Interviewer: The target is a bacterial HEPN domain-containing protein.

Target sequence: MSNLDEILTLTLKKANDKLKAAKIDLENNLYDDSASRSYYAVYHFISAILLTKELSFSSHNQTLGAFNKEFVHQGIFPKNFTKMIYQLFSARETGDYDIRSDINKEKAVQYLDNASIIVAEIHKYLTDQGFIK

Starting minibinder: MTIEELIEIAEALLANPEPIDADDPKYKILAKALLESPDIDDEVLASLFSGKDFVRAYLKKLREEAQ

Predicted starting complex, target first:
């Protein structure tokens, strides 16, 4: 079995743990924190699946762009993933205290639901392709 | 925001020789306009996160709509 299988399995566990943390933040009315954790669950798992194409990047834009090009727009995942991922990316609050950044409960719920869908679909793909069990 | 205003933003981004990414405020304006449009062009959407390649692809579509 390859190092890749182990990396993918560990990253899946970390993504699910991050989604659990996002749900806890949501339940405690910490909507910005919930959105950030939802994004990072997706981002790190996307970084991991790119290793199946021998791709790795240090920037968010290159990572998300490569996933968009190599997976979403090849038809492997639904095309609406691009919109969902961009919305998560925009909501992540990259250290900005933008007073116009207004994440309410409804948005935070939507971000967590979308992140959960993306993680679940990547998990299914990796299982179907035999990268993980 | 009008098609002409979006064209001006796209042209300003392309006139700057420095690389851009999705954290640029003008880039965000364009990306939001694309994602809120009623009929999202698949080719432009595929270029999202591709820096100036996105801006060029969207500018082409905006100019076509302005005709």
């Amino acid at each position: 079995m390859s190092n890749l299988d182990e990396i993918l399995t560990l990253t899946l566990k970390k993504a699910n743990d991050k989604l659990k943390a996002a749900k806890i933040d949501l339940e405690n009315n910490l909507y910005d924190d919930s959105a950030s954790r939802s994004y990072y669950a997706v981002y790190h798992f996307i970084s991991a699946i790119l290793l199946t194409k021998e791709l790795s990047f240090s920037s968010h834009n290159q990572t998300l762009g490569a996933f968009n090009k190599e997976f979403v727009h090849q038809g492997i995942f639904p095309k609406n993933f691009t919109k969902m991922i961009y919305q998560l990316f925009s909501a992540r609050e990259t250290g900005d205290y933008d007073i116009r950044s207004d994440i309410n409960k409804e948005k935070a719920v939507q971000y967590l639901d979308n992140a959960s869908i993306i993680v679940a679909e990547i998990h299914k793909y990796l299982t179907d392709q035999g990268f993980i069990k | 925001m009008t098609i002409e205003e979006l064209i001006e933003i796209a042209e300003a981004l392309l006139a700057n020789p420095e690389p851009i990414d999705a954290d640029d405020p003008k880039y965000k304006i364009l990306a939001k306009a694309l994602l809120e449009s009623p009929d999202i062009d698949d080719e432009v959407l595929a270029s999202l996160f591709s820096g100036k390649d996105f801006v060029r692809a969207y500018l082409k579509k905006l100019r076509e709509e302005a005709q």

Designer: All structures and binding outcomes here are computed, not measured.

Interviewer: The first trial is D21→L/A22→R, in a binder loop. D21 rests on target N61, while A22 touches F89 and hydrogen-bonds to N61 through its backbone. True or false: predicted binding falls below the starting design's.

Designer: True, far below. L21 loses steady contact. R22 pairs with target E93 but sits near R92, whose salt bridge to binder D23 disappears. Like-charge repulsion may contribute. The starting design remains the current lead.

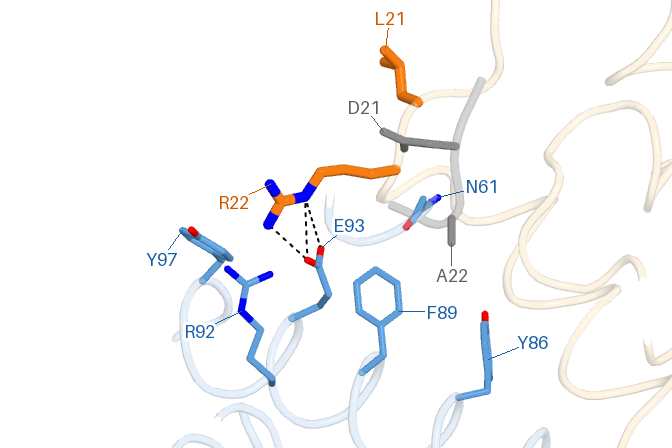
D21→L/A22→R near target N61, R92 and E93, with old side chains gray, new ones orange and target residues blue. These views use one predicted model apiece and draw its polar contacts as dashes; the discussion ignores those that don't recur across predictions.

Interviewer: With L45→S/L48→K, is binding preserved, improved or reduced? L45, in helix 3, touches target H73 and T82, its backbone bonding to N68. Loop residue L48 lies against T82 and Y86.

Designer: Sharply reduced, the prediction says, with no reliable placement of the binder. Losing both greasy side chains probably weakens the packing around target T82.

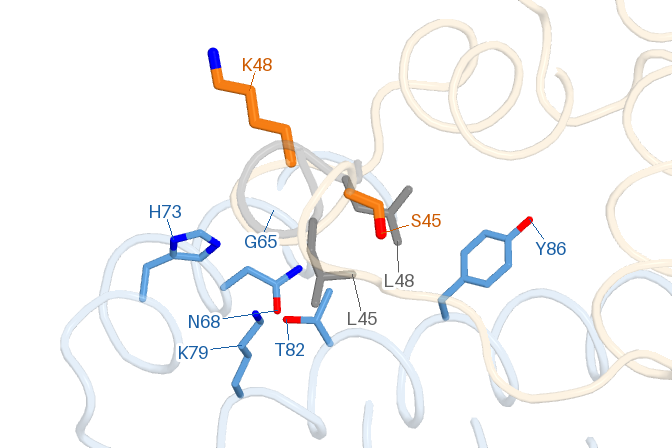
L45→S/L48→K beside target H73, T82 and Y86.

Interviewer: L35→W/L48→T changes that loop leucine and one in helix 2 that contacts target K83 and Y86. True or false: it would outperform the current lead.

Designer: False, it is predicted to underperform badly, and its position is uncertain. Tryptophan may be too bulky, though the edits can't be separated.

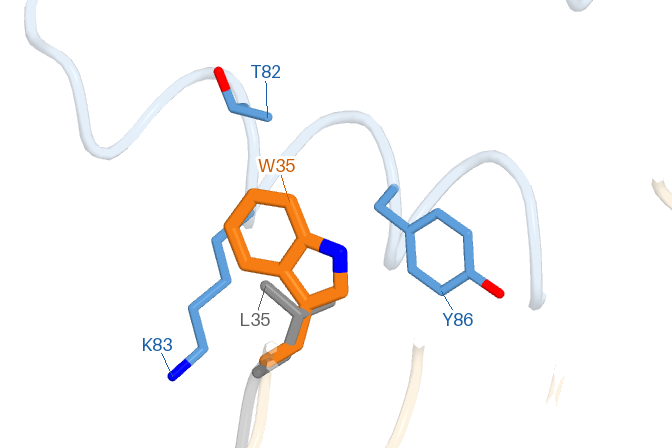
L35→W near target K83 and Y86, with the variant laid onto the earlier pose.

Interviewer: Loop residue D23 forms a salt bridge with target R92, and A31 in helix 2 touches Y86. Does D23→Q/A31→V help or hurt?

Designer: It hurts predicted binding. V31 still meets Y86, but neutral Q23 hydrogen-bonds to target E93 instead, and binder F49 slips off I85 and F89. Losing the charge pair may loosen the loop.

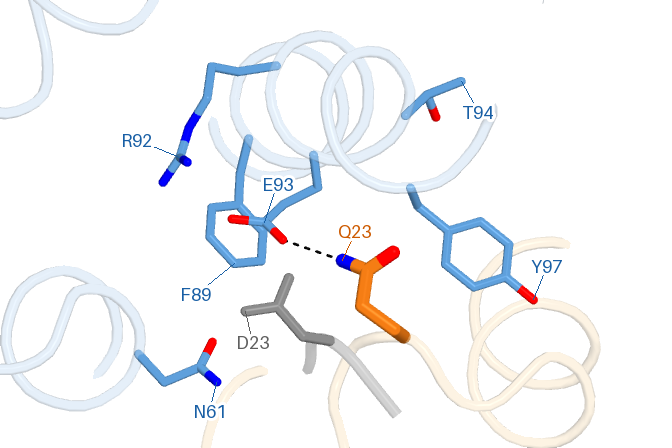
D23→Q near target R92 and E93.

Interviewer: Should D21→Y/F49→V go into affinity maturation? D21 touches target N61, and loop residue F49 nestles among L64, G65, I85, Y86 and F89.

Designer: No, it seems to undermine modelled binding severely, leaving no trustworthy pose. Valine probably can't fill the largely hydrophobic space the ring occupies.

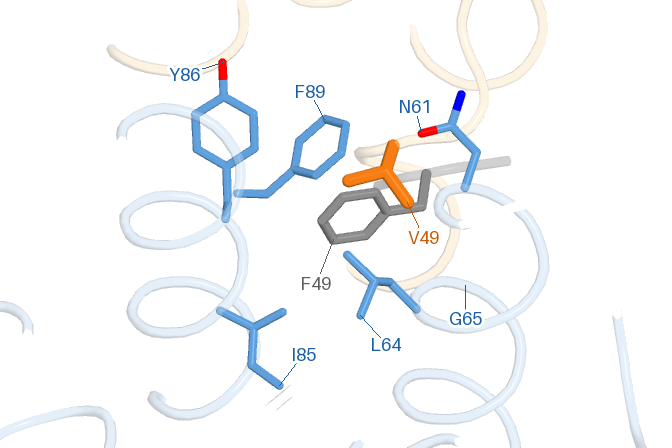
F49→V among target L64, I85, Y86 and F89.

Interviewer: A31 lies against target Y86, and D42 in helix 3 pairs with K79. Label A31→K/D42→N beneficial, detrimental or neutral.

Designer: Strongly detrimental in the prediction, which finds no convincing arrangement. Lysine may crowd Y86, and asparagine lacks the charge that attracts K79.

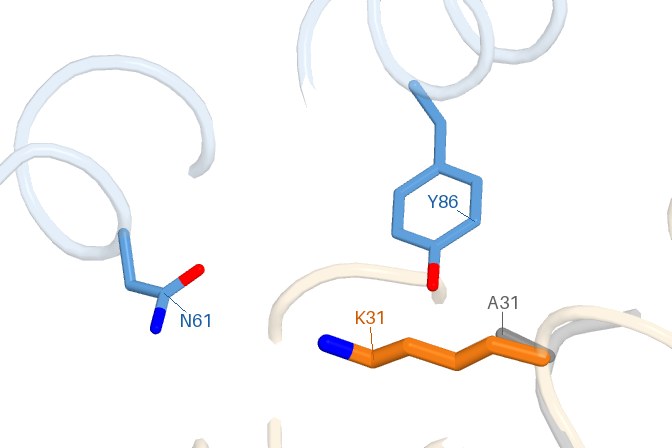
A31→K near target Y86.

Interviewer: A22→S/F49→Y adds hydroxyls to the alanine by target N61 and F89 and the ring between L64 and Y86. True or false: it no longer binds as well as the current lead.

Designer: True, it is expected to bind far less well. S22 only grazes its neighbors. Y49 hydrogen-bonds to the target backbone at T82 and Y86 but leaves I85 and F89, so the hydroxyl may displace the ring.

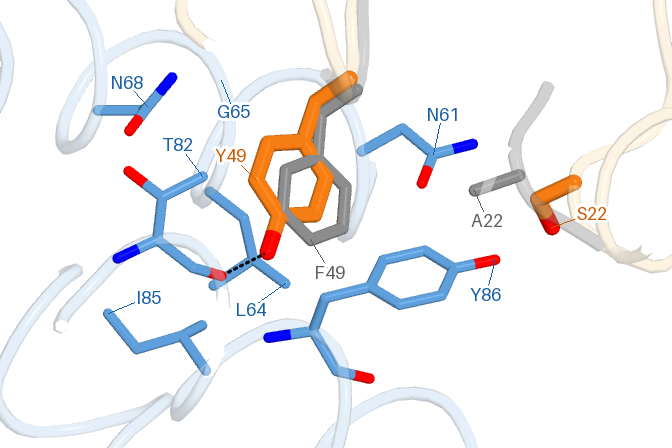
A22→S/F49→Y near target N61, T82 and Y86.

Interviewer: L35 touches target K83 and Y86, and L48 touches T82 and Y86. Does L35→F/L48→P preserve, improve or reduce binding?

Designer: It greatly reduces predicted binding, and no dependable pose emerges. Proline restricts the backbone and could distort the loop carrying binder F49.

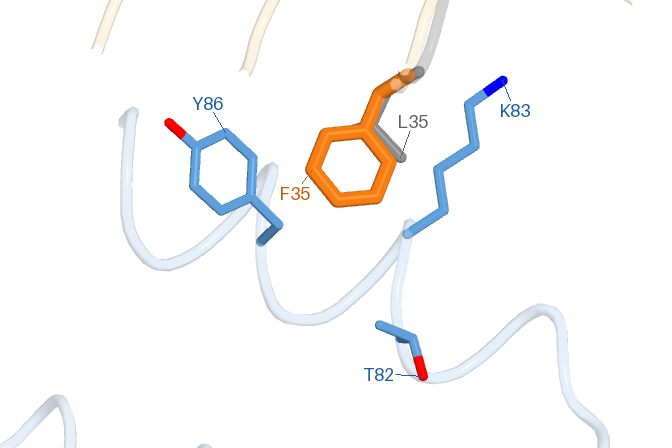
L35→F near target K83 and Y86, with the variant laid onto the earlier pose.

Interviewer: K28→R/L35→F alters that same leucine and a helix 2 lysine that just brushes target Y86. True or false: it would outperform the current lead.

Designer: True, by prediction, and it becomes the current lead. R28 reaches target S90, despite the nearby positive R92, while F35 covers K83 and Y86. Either could add useful packing. Phenylalanine's acceptance here also points to proline as the previous trial's problem.

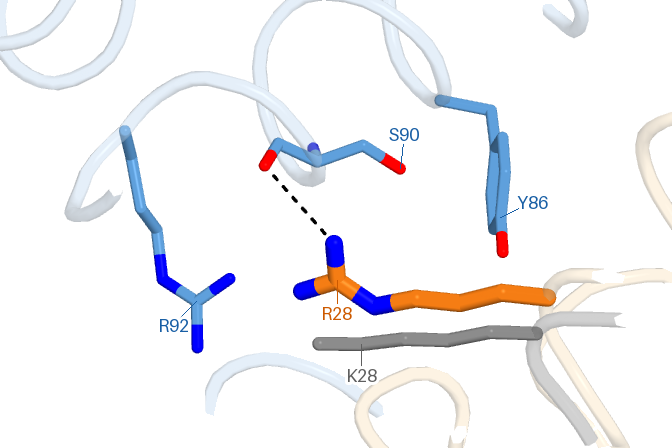
K28→R near target Y86, S90 and R92.

Interviewer: D23 now touches target F89 as well as R92, and L45 still meets N68, H73 and T82. Does D23→S/L45→F help or hurt?

Designer: It hurts badly in the model. S23 loses the salt bridge, and F45 keeps only T82. Serine lacks the charge, and the ring may fit less well than leucine.

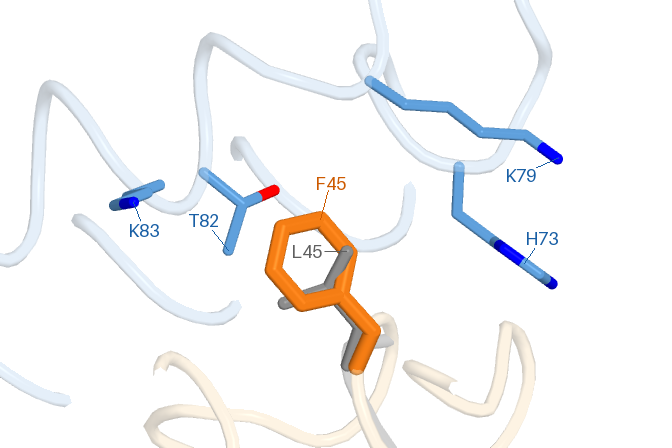
L45→F near target H73 and T82.

Interviewer: Should A12→E/S50→D go into maturation? A12, in helix 1, has no lasting target contact, and loop residue S50 skims target K69.

Designer: Yes, it seems to boost predicted binding, so both edits join the current lead. D50 forms a salt bridge with K69, and binder F49 trades target F89 for N68. The bridge is the likeliest reason, though E12, still without steady contact, could help indirectly.

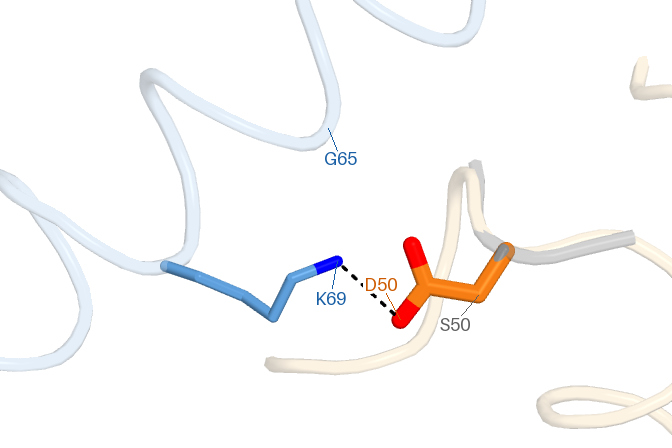
S50→D near target G65 and K69.

Interviewer: K32, in helix 2, has no stable target partner, while L48 lies on target T82 and Y86. Which label fits K32→E/L48→T?

Designer: Beneficial, as computed, and this is the new current lead. E32 hydrogen-bonds to target Q87, and T48 keeps leucine's contacts. Binder E36 gains a salt bridge to K83, and D21 a hydrogen bond to N61. Swapping positive for negative may suit the surface near K83. Threonine's acceptance also casts suspicion on the earlier W35.

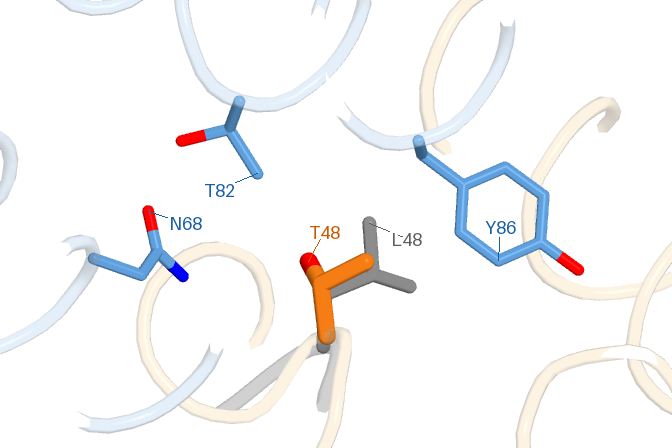
L48→T beside target T82 and Y86.

Interviewer: F35 covers target K83 and Y86, and D42 pairs with K79. True or false: F35→Y/D42→N binds less well than the current lead.

Designer: True, predicted binding drops steeply. Y35 keeps the ring's contacts, but N42 hardly reaches K79, and binder E32 and E36 lose their partners. The missing charge may matter, as may the hydroxyl disturbing its neighbors.

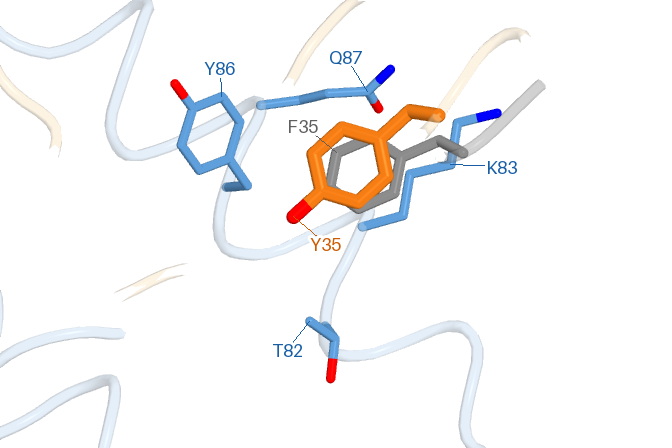
F35→Y near target K83, Y86 and Q87.

Interviewer: D21 hydrogen-bonds to target N61, and E43 in helix 3 to H73. Is binding preserved, improved or reduced with D21→S/E43→R?

Designer: Heavily reduced in the prediction, with no settled pose. Serine may fall short of N61, and arginine adds positive charge toward a lysine-rich surface.

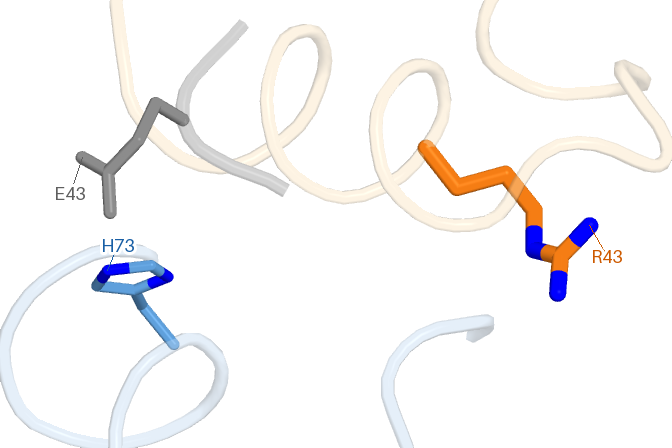
E43→R near target H73, with the variant laid onto the earlier pose.

Interviewer: D21→Y/E36→I replaces target N61's hydrogen-bond partner and the helix 2 glutamate paired with K83. True or false: it would beat the current lead.

Designer: False, it is expected to underperform. Y21 merely leans on N61, I36 has no steady partner, and binder D23 shifts from R92 toward the like-charged E93. The lost polar links probably outweigh binder R28's new hydrogen bond to T94.

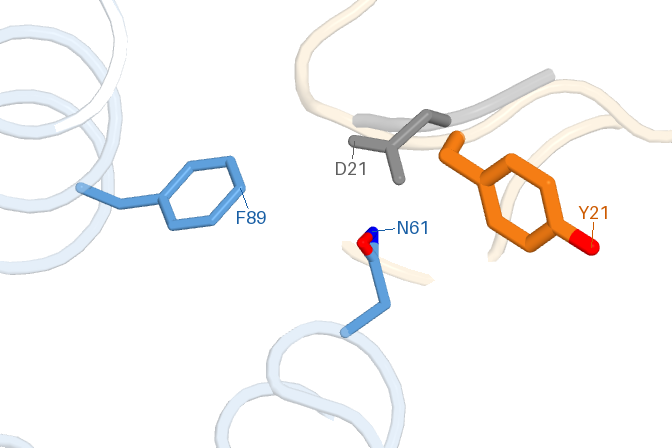
D21→Y near target N61 and F89.

Interviewer: Does D21→A/F49→L help or hurt? D21 bonds to target N61, and F49 contacts L64, G65, N68, I85 and Y86.

Designer: It hurts modelled binding greatly, and the binder can't be placed reliably. Alanine's side chain can't hydrogen-bond, and leucine may be a poor substitute for a broad, flat ring.

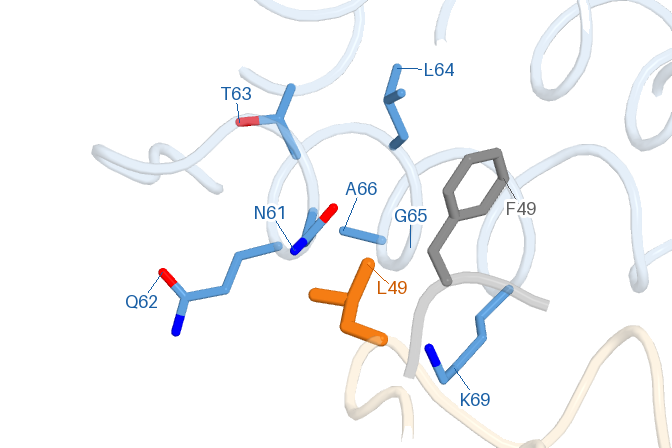
F49→L near target L64 and G65, with the variant laid onto the earlier pose.

Interviewer: A22 touches target F89, its backbone now bonding to Y86, and D50 pairs with K69. Should A22→V/D50→T go into maturation?

Designer: No, predicted binding suffers badly. V22 moves to target E93 and T50 to F89, while the salt bridges to K69 and R92 vanish. Extra bulk and lost charge may together shift the binder.

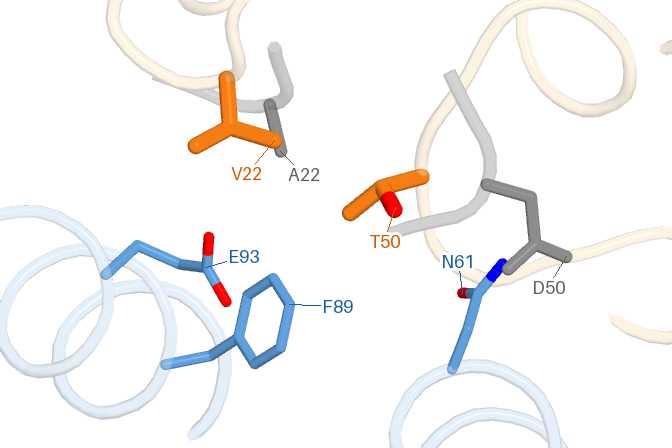
A22→V/D50→T near target N61, F89 and E93, with the old binder laid onto the new pose.

Interviewer: A31 and F35 both touch target Y86, and F35 also meets K83. Which label fits A31→P/F35→L?

Designer: Highly detrimental, by prediction. Both keep their contacts, but binder D21 and A22 lose their hydrogen bonds. Proline may distort helix 2 and the preceding loop, and leucine may give up some packing.

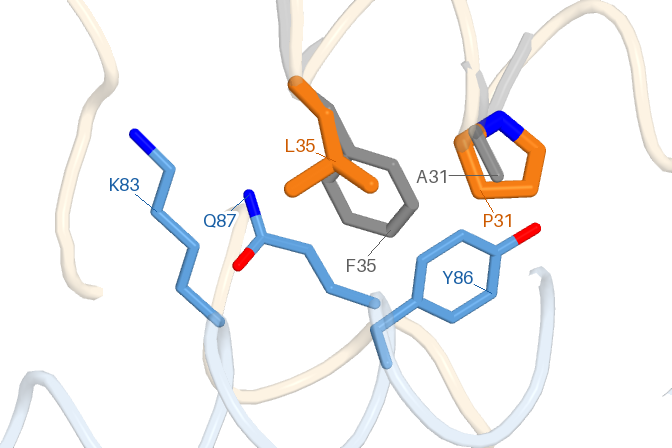
A31→P/F35→L near target K83 and Y86, with the old binder laid onto the new pose.

Interviewer: Which design comes out best overall?

Designer: The one carrying A12→E/K28→R/K32→E/L35→F/L48→T/S50→D. It is predicted to bind far better than the start, with a confidently modelled interface.

Final sequence: MTIEELIEIAEELLANPEPIDADDPKYRILAEALFESPDIDDEVLASTFDGKDFVRAYLKKLREEAQ

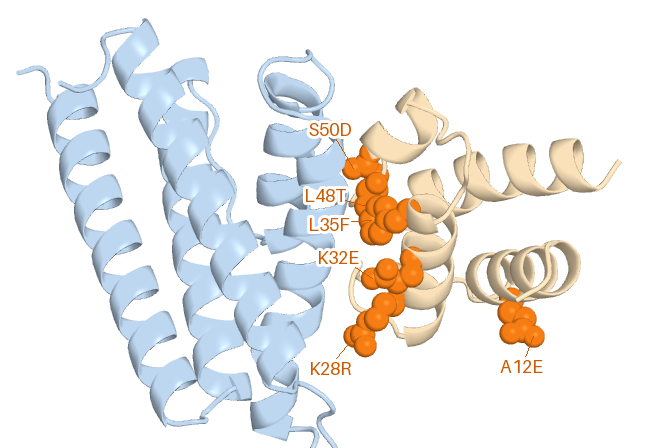
The whole final complex, with the target pale blue, the binder pale orange and side chains that differ from the start as orange spheres.

Interviewer: What does this target want from a binder?

Designer: The edits come in pairs, so individual roles are inferred. The predictions favor close packing around target Y86, supplied by binder Y27, R28, A31, F35, T48 and especially F49, whose ring also reaches L64 and I85. They favor leucine at binder 45 against target T82, and small alanines at binder 22 and 31.

Around that core they favor acidic side chains. Binder D23, E36, D42 and D50 pair with target R92, K83, K79 and K69, respectively, while binder D21, E32 and E43 hydrogen-bond to target N61, Q87 and H73. They argue against removing those acids, replacing F49 even with leucine or tyrosine, putting tryptophan at binder 35, or introducing proline at binder 31 or 48.